The target was a PNPLA domain-containing protein from Chloroflexota, a member of a family best known for lipid-cleaving enzymes. The binder was a minibinder of 73 residues. Every structure and every outcome described here was computed by a model, and none was measured in an experiment.

Target sequence: MIAFVLSGGGNRGPLQVGALDVLFQKGIRPDLLVGTSAGAINAAYVAARGPDANMEELAHLWHQAKRHVVYPGNVFTIALRVLLGADSFFPGYGIRQLIRRHLPPGVRTFGDLKIPCYLTAVDLRTARLYLFGEDPTAPLEDAIVASASVPGIHPPVEYHGLQLVDGGVVAAVPAGIAMEKGATTLYVINVGYGGEPREPVHGVVNILKRVLDTFVVQSLLRDIGRAAADPHIEMHHIHIRAFDDLPFTDFHHIDEMIEAGRETTEAYLAHPTPFSVEEVLAQGEPVPGARVWEGY

Starting design: SIKLSRIRIEIVLQLFRAVLDNRDDDDDEDDMELIEEFIDFLKELLESSDGDEIEVSDKRLSRFIRIGEAYNR

The two are predicted to dock like this:
């Protein structure tokens, strides 16, 4: 039972396209998919196409994800939205239209998928993870948009009385869900932050984005660490660190990211390395005058 | 008419100060003129009332909203 687990990654989703291309080329195919945020887009595409999935077609979707599509407007429109009390800096229609145009013909609900697929979101009203994929009548468009609606950046998605936002708040690397659904072999395609120390961050938006990275590290330590320690789980953590300094509004490196994802995945498959919680913790150096508490 | 929160007006003015302090020669001058016009309008609103909510029927607000809607296309 093979699961593909696709992490959140914002504009670095093309790294996952490269990884998927290599896995498919090697004959490694998923029995189920779990995706968060950018990973939800890629997971839903693969699930919709099943054996017919074409990485050139998926790459084309990412080539259409231009800055003006994902983040419409400018500083004036952001200011106006704040002035008028909007729920987010940017409207959500660009991403929604992008997803709608790129769903395969006849694929609109989870029941239309060829492979079981689970997409993560978080309900702001209850602070609970909400998992799309168990209800076959649920619309894929709403699920993907909700999973990718980063708090503050894009608006929450209303769904059956819930107020859903990006699943990365709770389950940035949702390996635990794949295990709960019965997977025994996990291919985790993680394009998130790895826990290494970075330079100080400045600016309100940049600080909020850095906070999301703390959720990624906690998901990494909790979910991936648990999978790696379970003797019944064959876990492949493909961690793609290329383009980790890319501004979140930069959509000019799609082909380079796809290539980097392919190269990293080929290298991993040639020489698989076990995931180590101890190595993640060891990357962190104590700040002067403070010590990192290792219990997290 | 539209009710605007005084604190949101003040937050928006602080946002614009940061933008203007960091602008460069590549910024579109028409966009900067729009921003400056909007700043002046917001300052006038703050000076016209000391309440926590400011009721606005000025046609300039409707114009700014329509401009914002055009950018969202």
């Amino acid at each position: 039972m093979i699961a593909f687990v696709l992490s959140g990654g914002g504009n670095r989703g093309p790294l996952q396209v490269g990884a998927l291309d290599v896995l498919f080329q090697k004959g490694i195919r998923p029995d189920l998919l779990v995706g968060t945020s950018a990973g939800a887009i890629n997971a839903a595409y693969v699930a919709a196409r099943g054996p017919d999935a074409n990485m050139e077609e998926l790459a084309h979707l990412w080539h259409q994800a231009k800055r003006h599509v994902v983040y419409p407007g400018n500083v004036f429109t952001i200011a106006l939205r704040v002035l008028l009390g909007a729920d987010s800096f940017f409207p959500g229609y660009g991403i929604r239209q992008l997803i709608r145009r790129h769903l395969p013909p006849g694929v609109r609900t989870f029941g239309d998928l060829k492979i079981p697929c689970y997409l993560t979101a978080v309900d702001l009203r209850t602070a609970r993870l909400y998992l799309f994929g168990e209800d076959p009548t649920a619309p894929l468009e709403d699920a993907i948009v909700a999973s990718a609606s980063v708090p503050g950046i894009h608006p929450p998605v209303e769904y059956h009385g819930l107020q859903l936002v990006d699943g990365g708040v709770v389950a940035a690397v949702p390996a635990g869900i794949a295990m709960e659904k019965g997977a025994t072999t996990l291919y985790v395609i993680n394009v998130g932050y790895g826990g290494e120390p970075r330079e100080p961050v400045h600016g309100v938006v940049n600080i909020l984005k850095r906070v999301l990275d703390t959720f990624v590290v906690q998901s990494l330590l909790r979910d991936i660490g648990r999978a790696a320690a379970d003797p019944h789980i064959e876990m492949h953590h493909i961690h793609i660190r290329a383009f980790d300094d890319l501004p979140f509004t930069d959509f000019h490196h799609i082909d380079e990211m796809i290539e980097a994802g392919r190269e990293t995945t080929e290298a991993y498959l040639a020489h698989p390395t076990p995931f180590s919680v101890e190595e993640v913790l060891a990357q962190g150096e104590p700040v002067p005058g403070a010590r990192v508490w290792e219990g997290y | 008419s539209i009710k605007l929160s005084r604190i949101r007006i003040e937050i928006v003015l602080q946002l614009f100060r940061a933008v203007l302090d960091n602008r460069d020669d590549d910024d579109d001058e028409d966009d900067m003129e729009l921003i400056e016009e909007f700043i002046d309008f917001l300052k006038e609103l703050l000076e016209s009332s000391d309440g926590d909510e400011i009721e606005v029927s000025d046609k300039r607000l409707s114009r700014f909203i329509r401009i914002g809607e055009a950018y969202n296309r």

The starting design sat against a greasy target helix running from V75 to L84, with the loop residues P72, G73 and N74 before it, G85 after it, and P91 and Y93 close by. The binder's first strand placed L4 on the target's L83. Its first helix added I9 and V12 on the same stretch, F16 on A79 and V19 on V75, while R8 combined packing with hydrogen bonds to the target's backbone. The second helix contributed L34, I35, F38 and L42, and the third F64, I65, I67, Y71 and N72, with the target's F76 a shared contact for several of them.

The first variant carried R to N at position 8, in helix 1. R8 had hydrogen-bonded through its side chain to the backbone of the target's V82 and L83, and had packed on L83 and G85. The variant was predicted to bind less tightly than the running best, which was still the starting design. N8 kept only the hydrogen bond to V82 and packed there too. The likely reason is size: the shorter side chain could not cover as much of the target, and it no longer carried a positive charge.

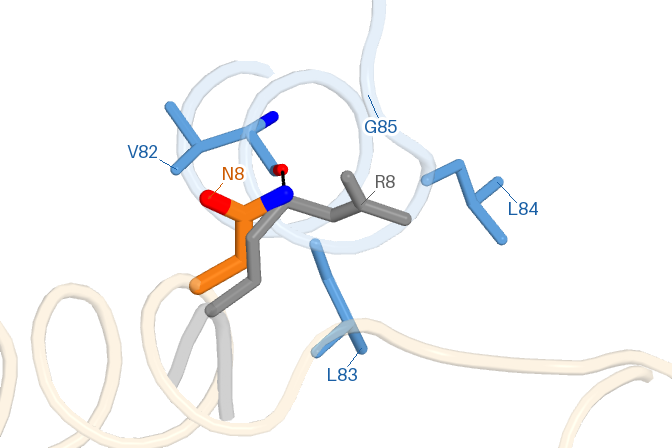
R to N at position 8, with the old side chain in gray, the new one in orange, and the target's V82, L83, L84 and G85 in blue. These views use one predicted model apiece and draw its polar contacts as dashes; the description keeps to bonds found in a majority of the models.

The next variant, again built on the starting design, had D to L at position 31, in helix 2. D31 had made no steady contact with the target. The predicted call was better, so this variant became the running best. L31 packed on the target's N74, although R8 lost its modelled hydrogen bonds to V82 and L83. Plausibly, an idle charge had given way to a nonpolar side chain that could share in the packing.

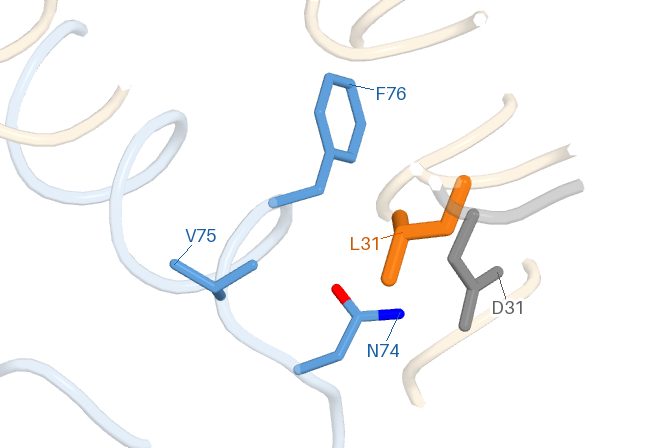
D to L at position 31, shown with the target's N74, V75 and F76.

Three mutations then came together: I to R at position 9, Y to R at position 71 and R to I at position 73. I9 had packed on the target's L83; Y71, in helix 3, had packed on N74, F76 and T77; R73, in the tail, had only grazed Y93. Swapping in all three was predicted to leave a much weaker binder, and the running best stood. None of the new side chains could be placed with confidence. Charge set against a greasy surface may explain the loss, but the trial could not divide the blame.

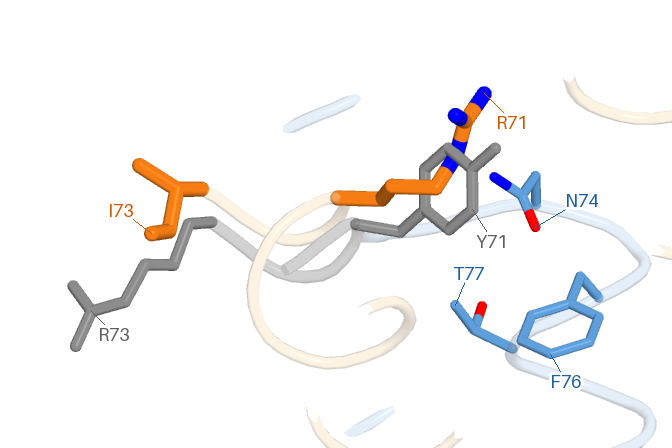
Y to R at position 71 and R to I at position 73, shown with the target's N74, F76 and T77.

Next came F to I at position 38, in helix 2, where the aromatic ring had packed on the target's F76, L80 and L83. With this mutation, the binder was predicted to grip the target far worse, and it was set aside. I38 touched only F76, and L34 and I65 also lost their contacts. The smaller side chain probably left part of the surface uncovered.

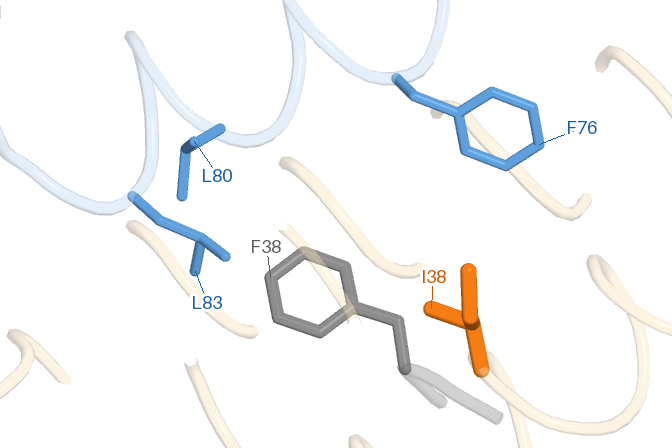
F to I at position 38, shown with the target's F76, L80 and L83.

At position 15, in helix 1, L was changed to I. L15 had packed on the target's A79. The model suggested that this mutation did not affect recognition of the target, and the running best was kept. I15 made only a light contact with V75. The two side chains are equally greasy and equal in size, which fits so small an effect.

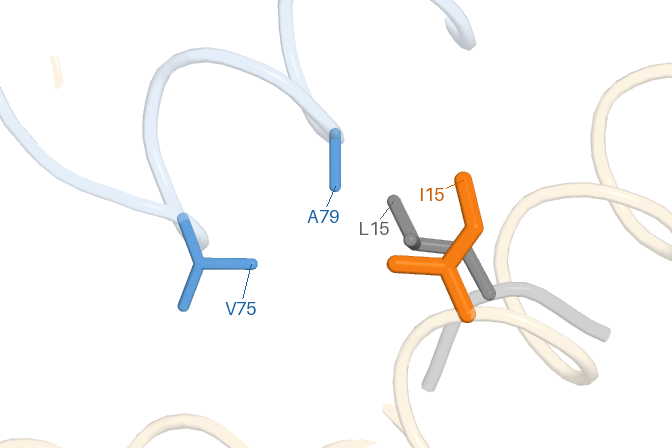
L to I at position 15, shown with the target's V75 and A79.

Position 38 was then revisited with F to M, against the same F38 contacts with the target's F76, L80 and L83. The predicted effect was unfavorable for binding, so the running best did not change. M38 held on to F76 alone. Although F16, L31 and I35 picked up new contacts, L4 and V19 lost theirs. Methionine is long and greasy but has no ring, so the flat aromatic face was probably part of what F38 supplied.

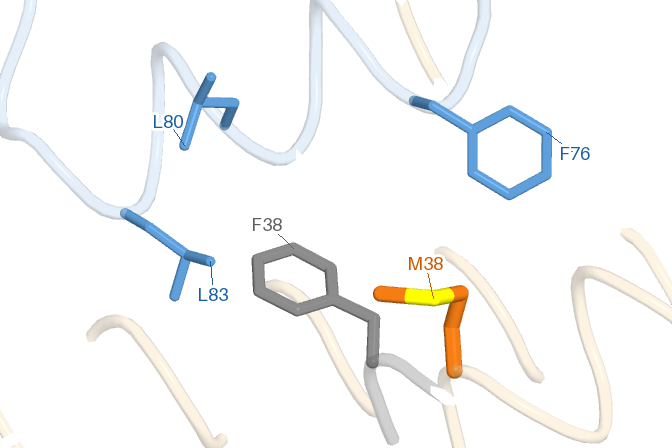
F to M at position 38, shown with the target's F76, L80 and L83.

In the strand, L was changed to F at position 4, where L4 had packed on the target's L83. The variant was predicted to bind far less tightly than the running best, and was dropped. F4 in fact reached both L83 and L84, but R8 lost its packing on G85, V19 its contact with V75, and L31 its contact with N74. The bulkier ring may have been too large for its place and disturbed its neighbors.

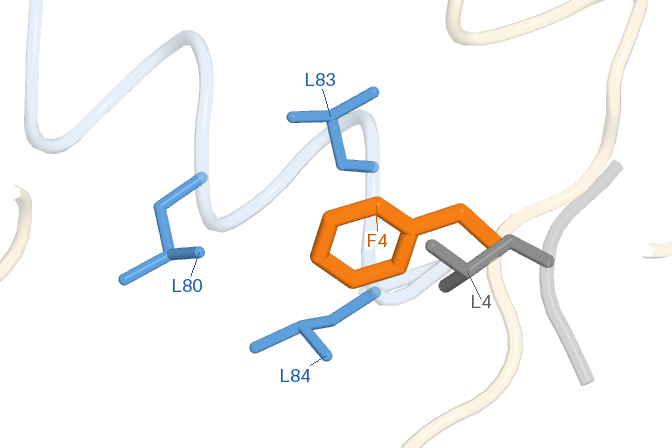
L to F at position 4, shown with the target's L80, L83 and L84.

At position 9, in helix 1, I was changed to M. I9 had packed on the target's L83. The predicted call was much worse, and the running best remained. M9 still packed on L83, so its own contact does not explain the result. The visible losses were in helix 3, where I67 and Y71 both came away from F76 and Y71 also left T77.

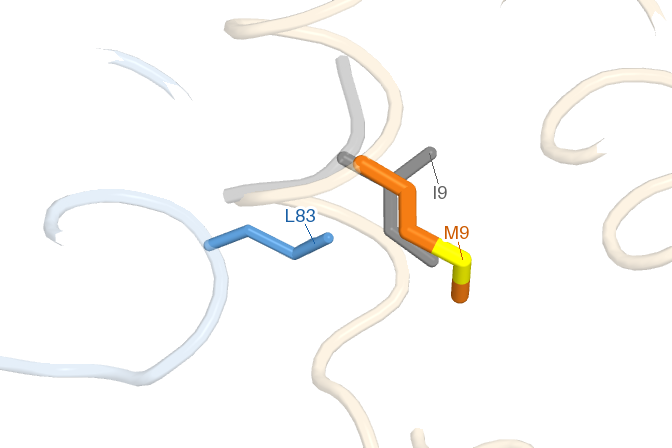
I to M at position 9, shown with the target's L83.

Y to M at position 71 tested the aromatic ring that had packed on the target's N74, F76 and T77. Swapping it in was predicted to give a weaker binder, and the design was not carried forward. M71 merely brushed N74. The neighboring N72 gained a side-chain hydrogen bond to the backbone of G73, but V19, L42 and I67 lost contacts. Losing the broad ring is the likeliest cause.

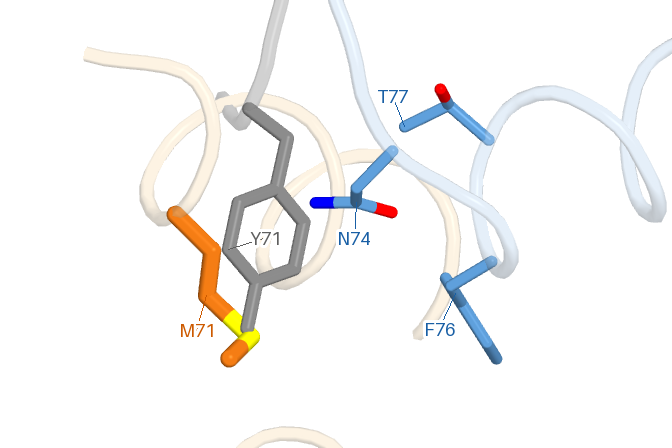
Y to M at position 71, shown with the target's N74, F76 and T77.

Position 16, in helix 1, next went from F to Y. F16 had packed on the target's F76 and A79. With this mutation, the binder was predicted to grip the target far worse, so the running best stayed in place. Y16 kept both contacts and even added a hydrogen bond to the backbone of F76. The contacts at this position therefore do not account for the drop; the cost of placing a polar hydroxyl in greasy surroundings might.

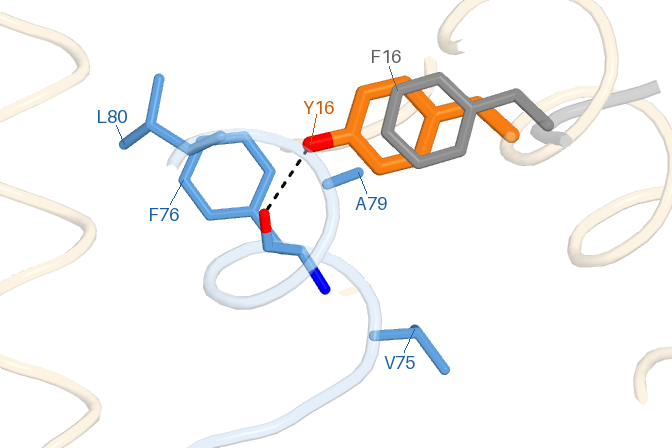
F to Y at position 16, shown with the target's V75, F76, A79 and L80.

G to A at position 68, in helix 3, added a single methyl group where G68 had lain lightly against the target's F76, T77 and L80. The model suggested that the mutation strongly hindered recognition of the target, and the running best held. A68 packed on F76, but Y71 lost that same partner, V19 let go of V75 and I65 of L84. There was probably little room for even a small side chain here.

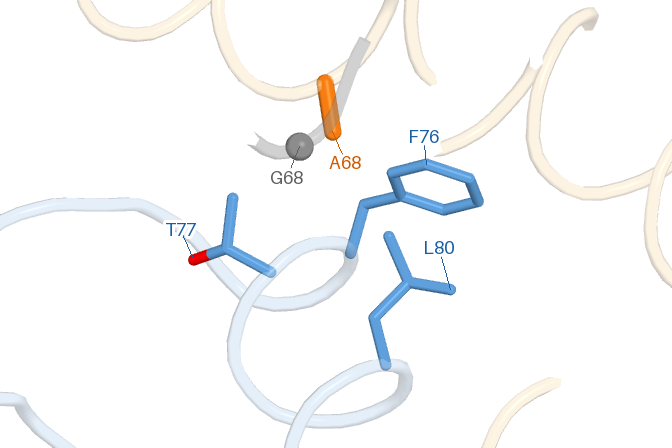
G to A at position 68, shown with the target's F76, T77 and L80.

Position 16 came up again, this time as F to L, with F16 still packing on the target's F76 and A79. The predicted effect was favorable for binding, and this variant became the running best. L16 packed on A79 only, yet R8 regained its hydrogen bonds to the backbone of V82 and L83. A smaller, wholly nonpolar side chain may have suited this spot better than a ring, with or without a hydroxyl.

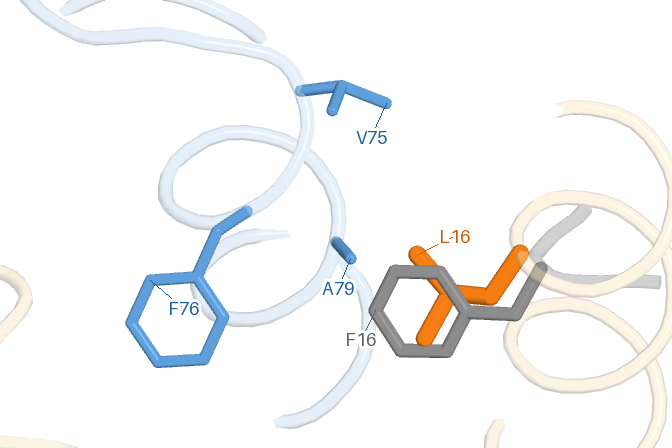
F to L at position 16, shown with the target's V75, F76 and A79.

Three mutations were then made together on this new background: L to F at position 31, L to N at position 42 and F to Y at position 64. L31 had packed on the target's N74, L42 on L83 and F64 on F76. The variant was predicted to bind about as tightly as the running best, which was retained. F31 spread over N74, V75 and F76, N42 barely met L83, and Y64 stayed on F76. Gains and losses may have cancelled, though the separate effects remain unknown.

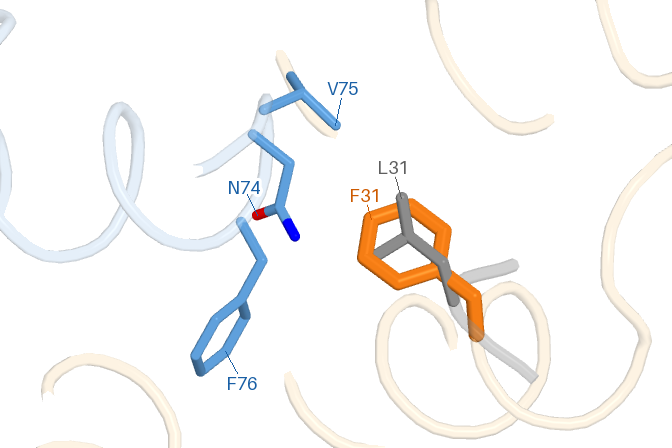
L to F at position 31, shown with the target's N74, V75 and F76.

Another trio followed: V to S at position 12, L to I at position 15 and N to L at position 72. V12 had packed on the target's A79, V82 and L83; L15 no longer had a steady contact; N72 had packed on Y93 and hydrogen-bonded to it through its own backbone. The predicted call was better, and the variant became the running best. S12 hydrogen-bonded through its side chain to the backbone of A79 and L83. L72 packed on P72, T77 and P91 while keeping the backbone hydrogen bond to Y93. Greasy contact around position 72 probably helped, but the gain belongs to the set. Only L to I at position 15 had been tried alone, with no predicted effect on an earlier background.

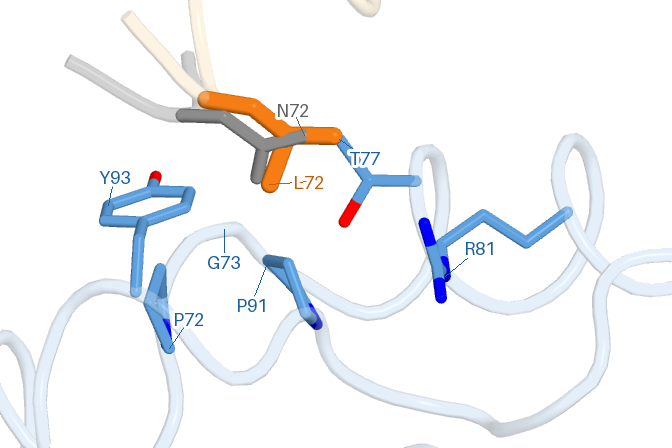
N to L at position 72, shown with the target's P72, G73, T77, R81, P91 and Y93.

The next variant combined I to A at position 9, L to R at position 31 and L to R at position 72. I9 had packed on the target's L83, L31 on N74, and L72 on P72, T77 and P91. Swapping in all three was predicted to produce a weaker binder, and the running best was unchanged. A9 barely reached L83, R31 found no steady contact, and R72 packed only on Y93. Lost greasy surface is a fair explanation for the group, not for any one member.

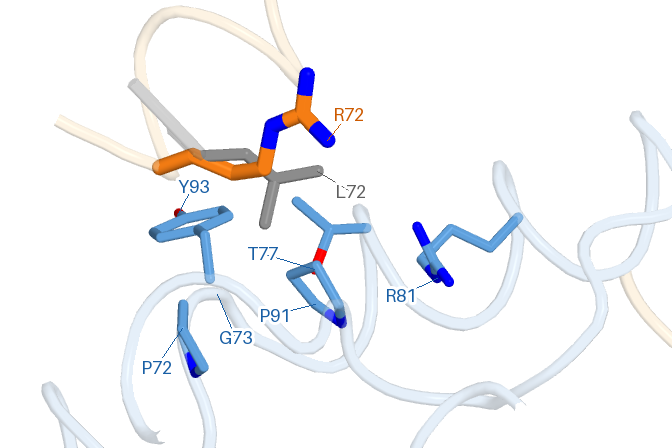
L to R at position 72, shown with the target's P72, G73, T77, R81, P91 and Y93.

A further variant joined R to Q at position 8, L to F at position 34 and F to W at position 64. R8 had hydrogen-bonded to the backbone of the target's V82 and L83 and packed on V82, L83 and G85, while L34 and F64 had both packed on F76. With these mutations, the binder was predicted to grip the target far worse, and it was rejected. Q8 kept only its packing on V82, F34 lost steady contact, and W64 remained on F76. The shorter, uncharged Q8 may have contributed, but the three effects could not be separated.

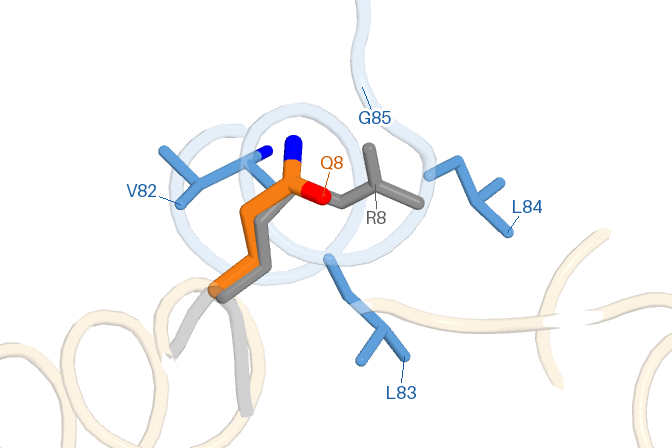
R to Q at position 8, shown with the target's V82, L83, L84 and G85.

That was the last trial, and the best design overall was the one carrying S12, I15, L16, L31 and L72. It was predicted to bind far better than the starting design, through an interface modelled with confidence.

Final design: SIKLSRIRIEISLQILRAVLDNRDDDDDEDLMELIEEFIDFLKELLESSDGDEIEVSDKRLSRFIRIGEAYLR

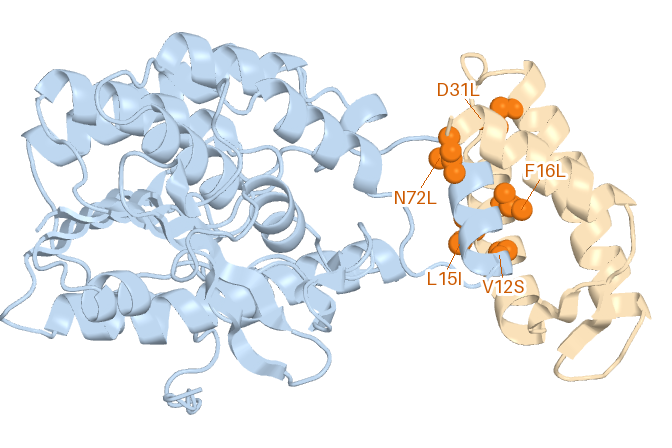
The whole final complex, with the target in pale blue, the binder in pale orange, and the side chains that differ from the starting design as orange spheres.

Taken together, the predictions favor a binder that lays a nonpolar surface along the target's V75 to L84 helix. At position 38 they favor an aromatic F, since both I and M fell short, and at position 71 they favor Y over M. Position 16 seems to want a nonpolar side chain of moderate size: L did better than F, and Y did far worse. Position 4 favors L over the larger F, position 9 favors I over M, and position 68 favors G over even A. At position 8, a long, charged R looks best placed to reach the backbone near V82 and L83; N was worse alone, and Q failed only in company. Position 31 favors L over D, with F perhaps tolerable, while L at position 72 and S at position 12 are promising but were never tested singly. The things to avoid are added bulk where the fit is close, a hydroxyl at position 16 and, more tentatively, because the evidence comes from combined mutations, arginine at positions 9, 31, 71 and 72.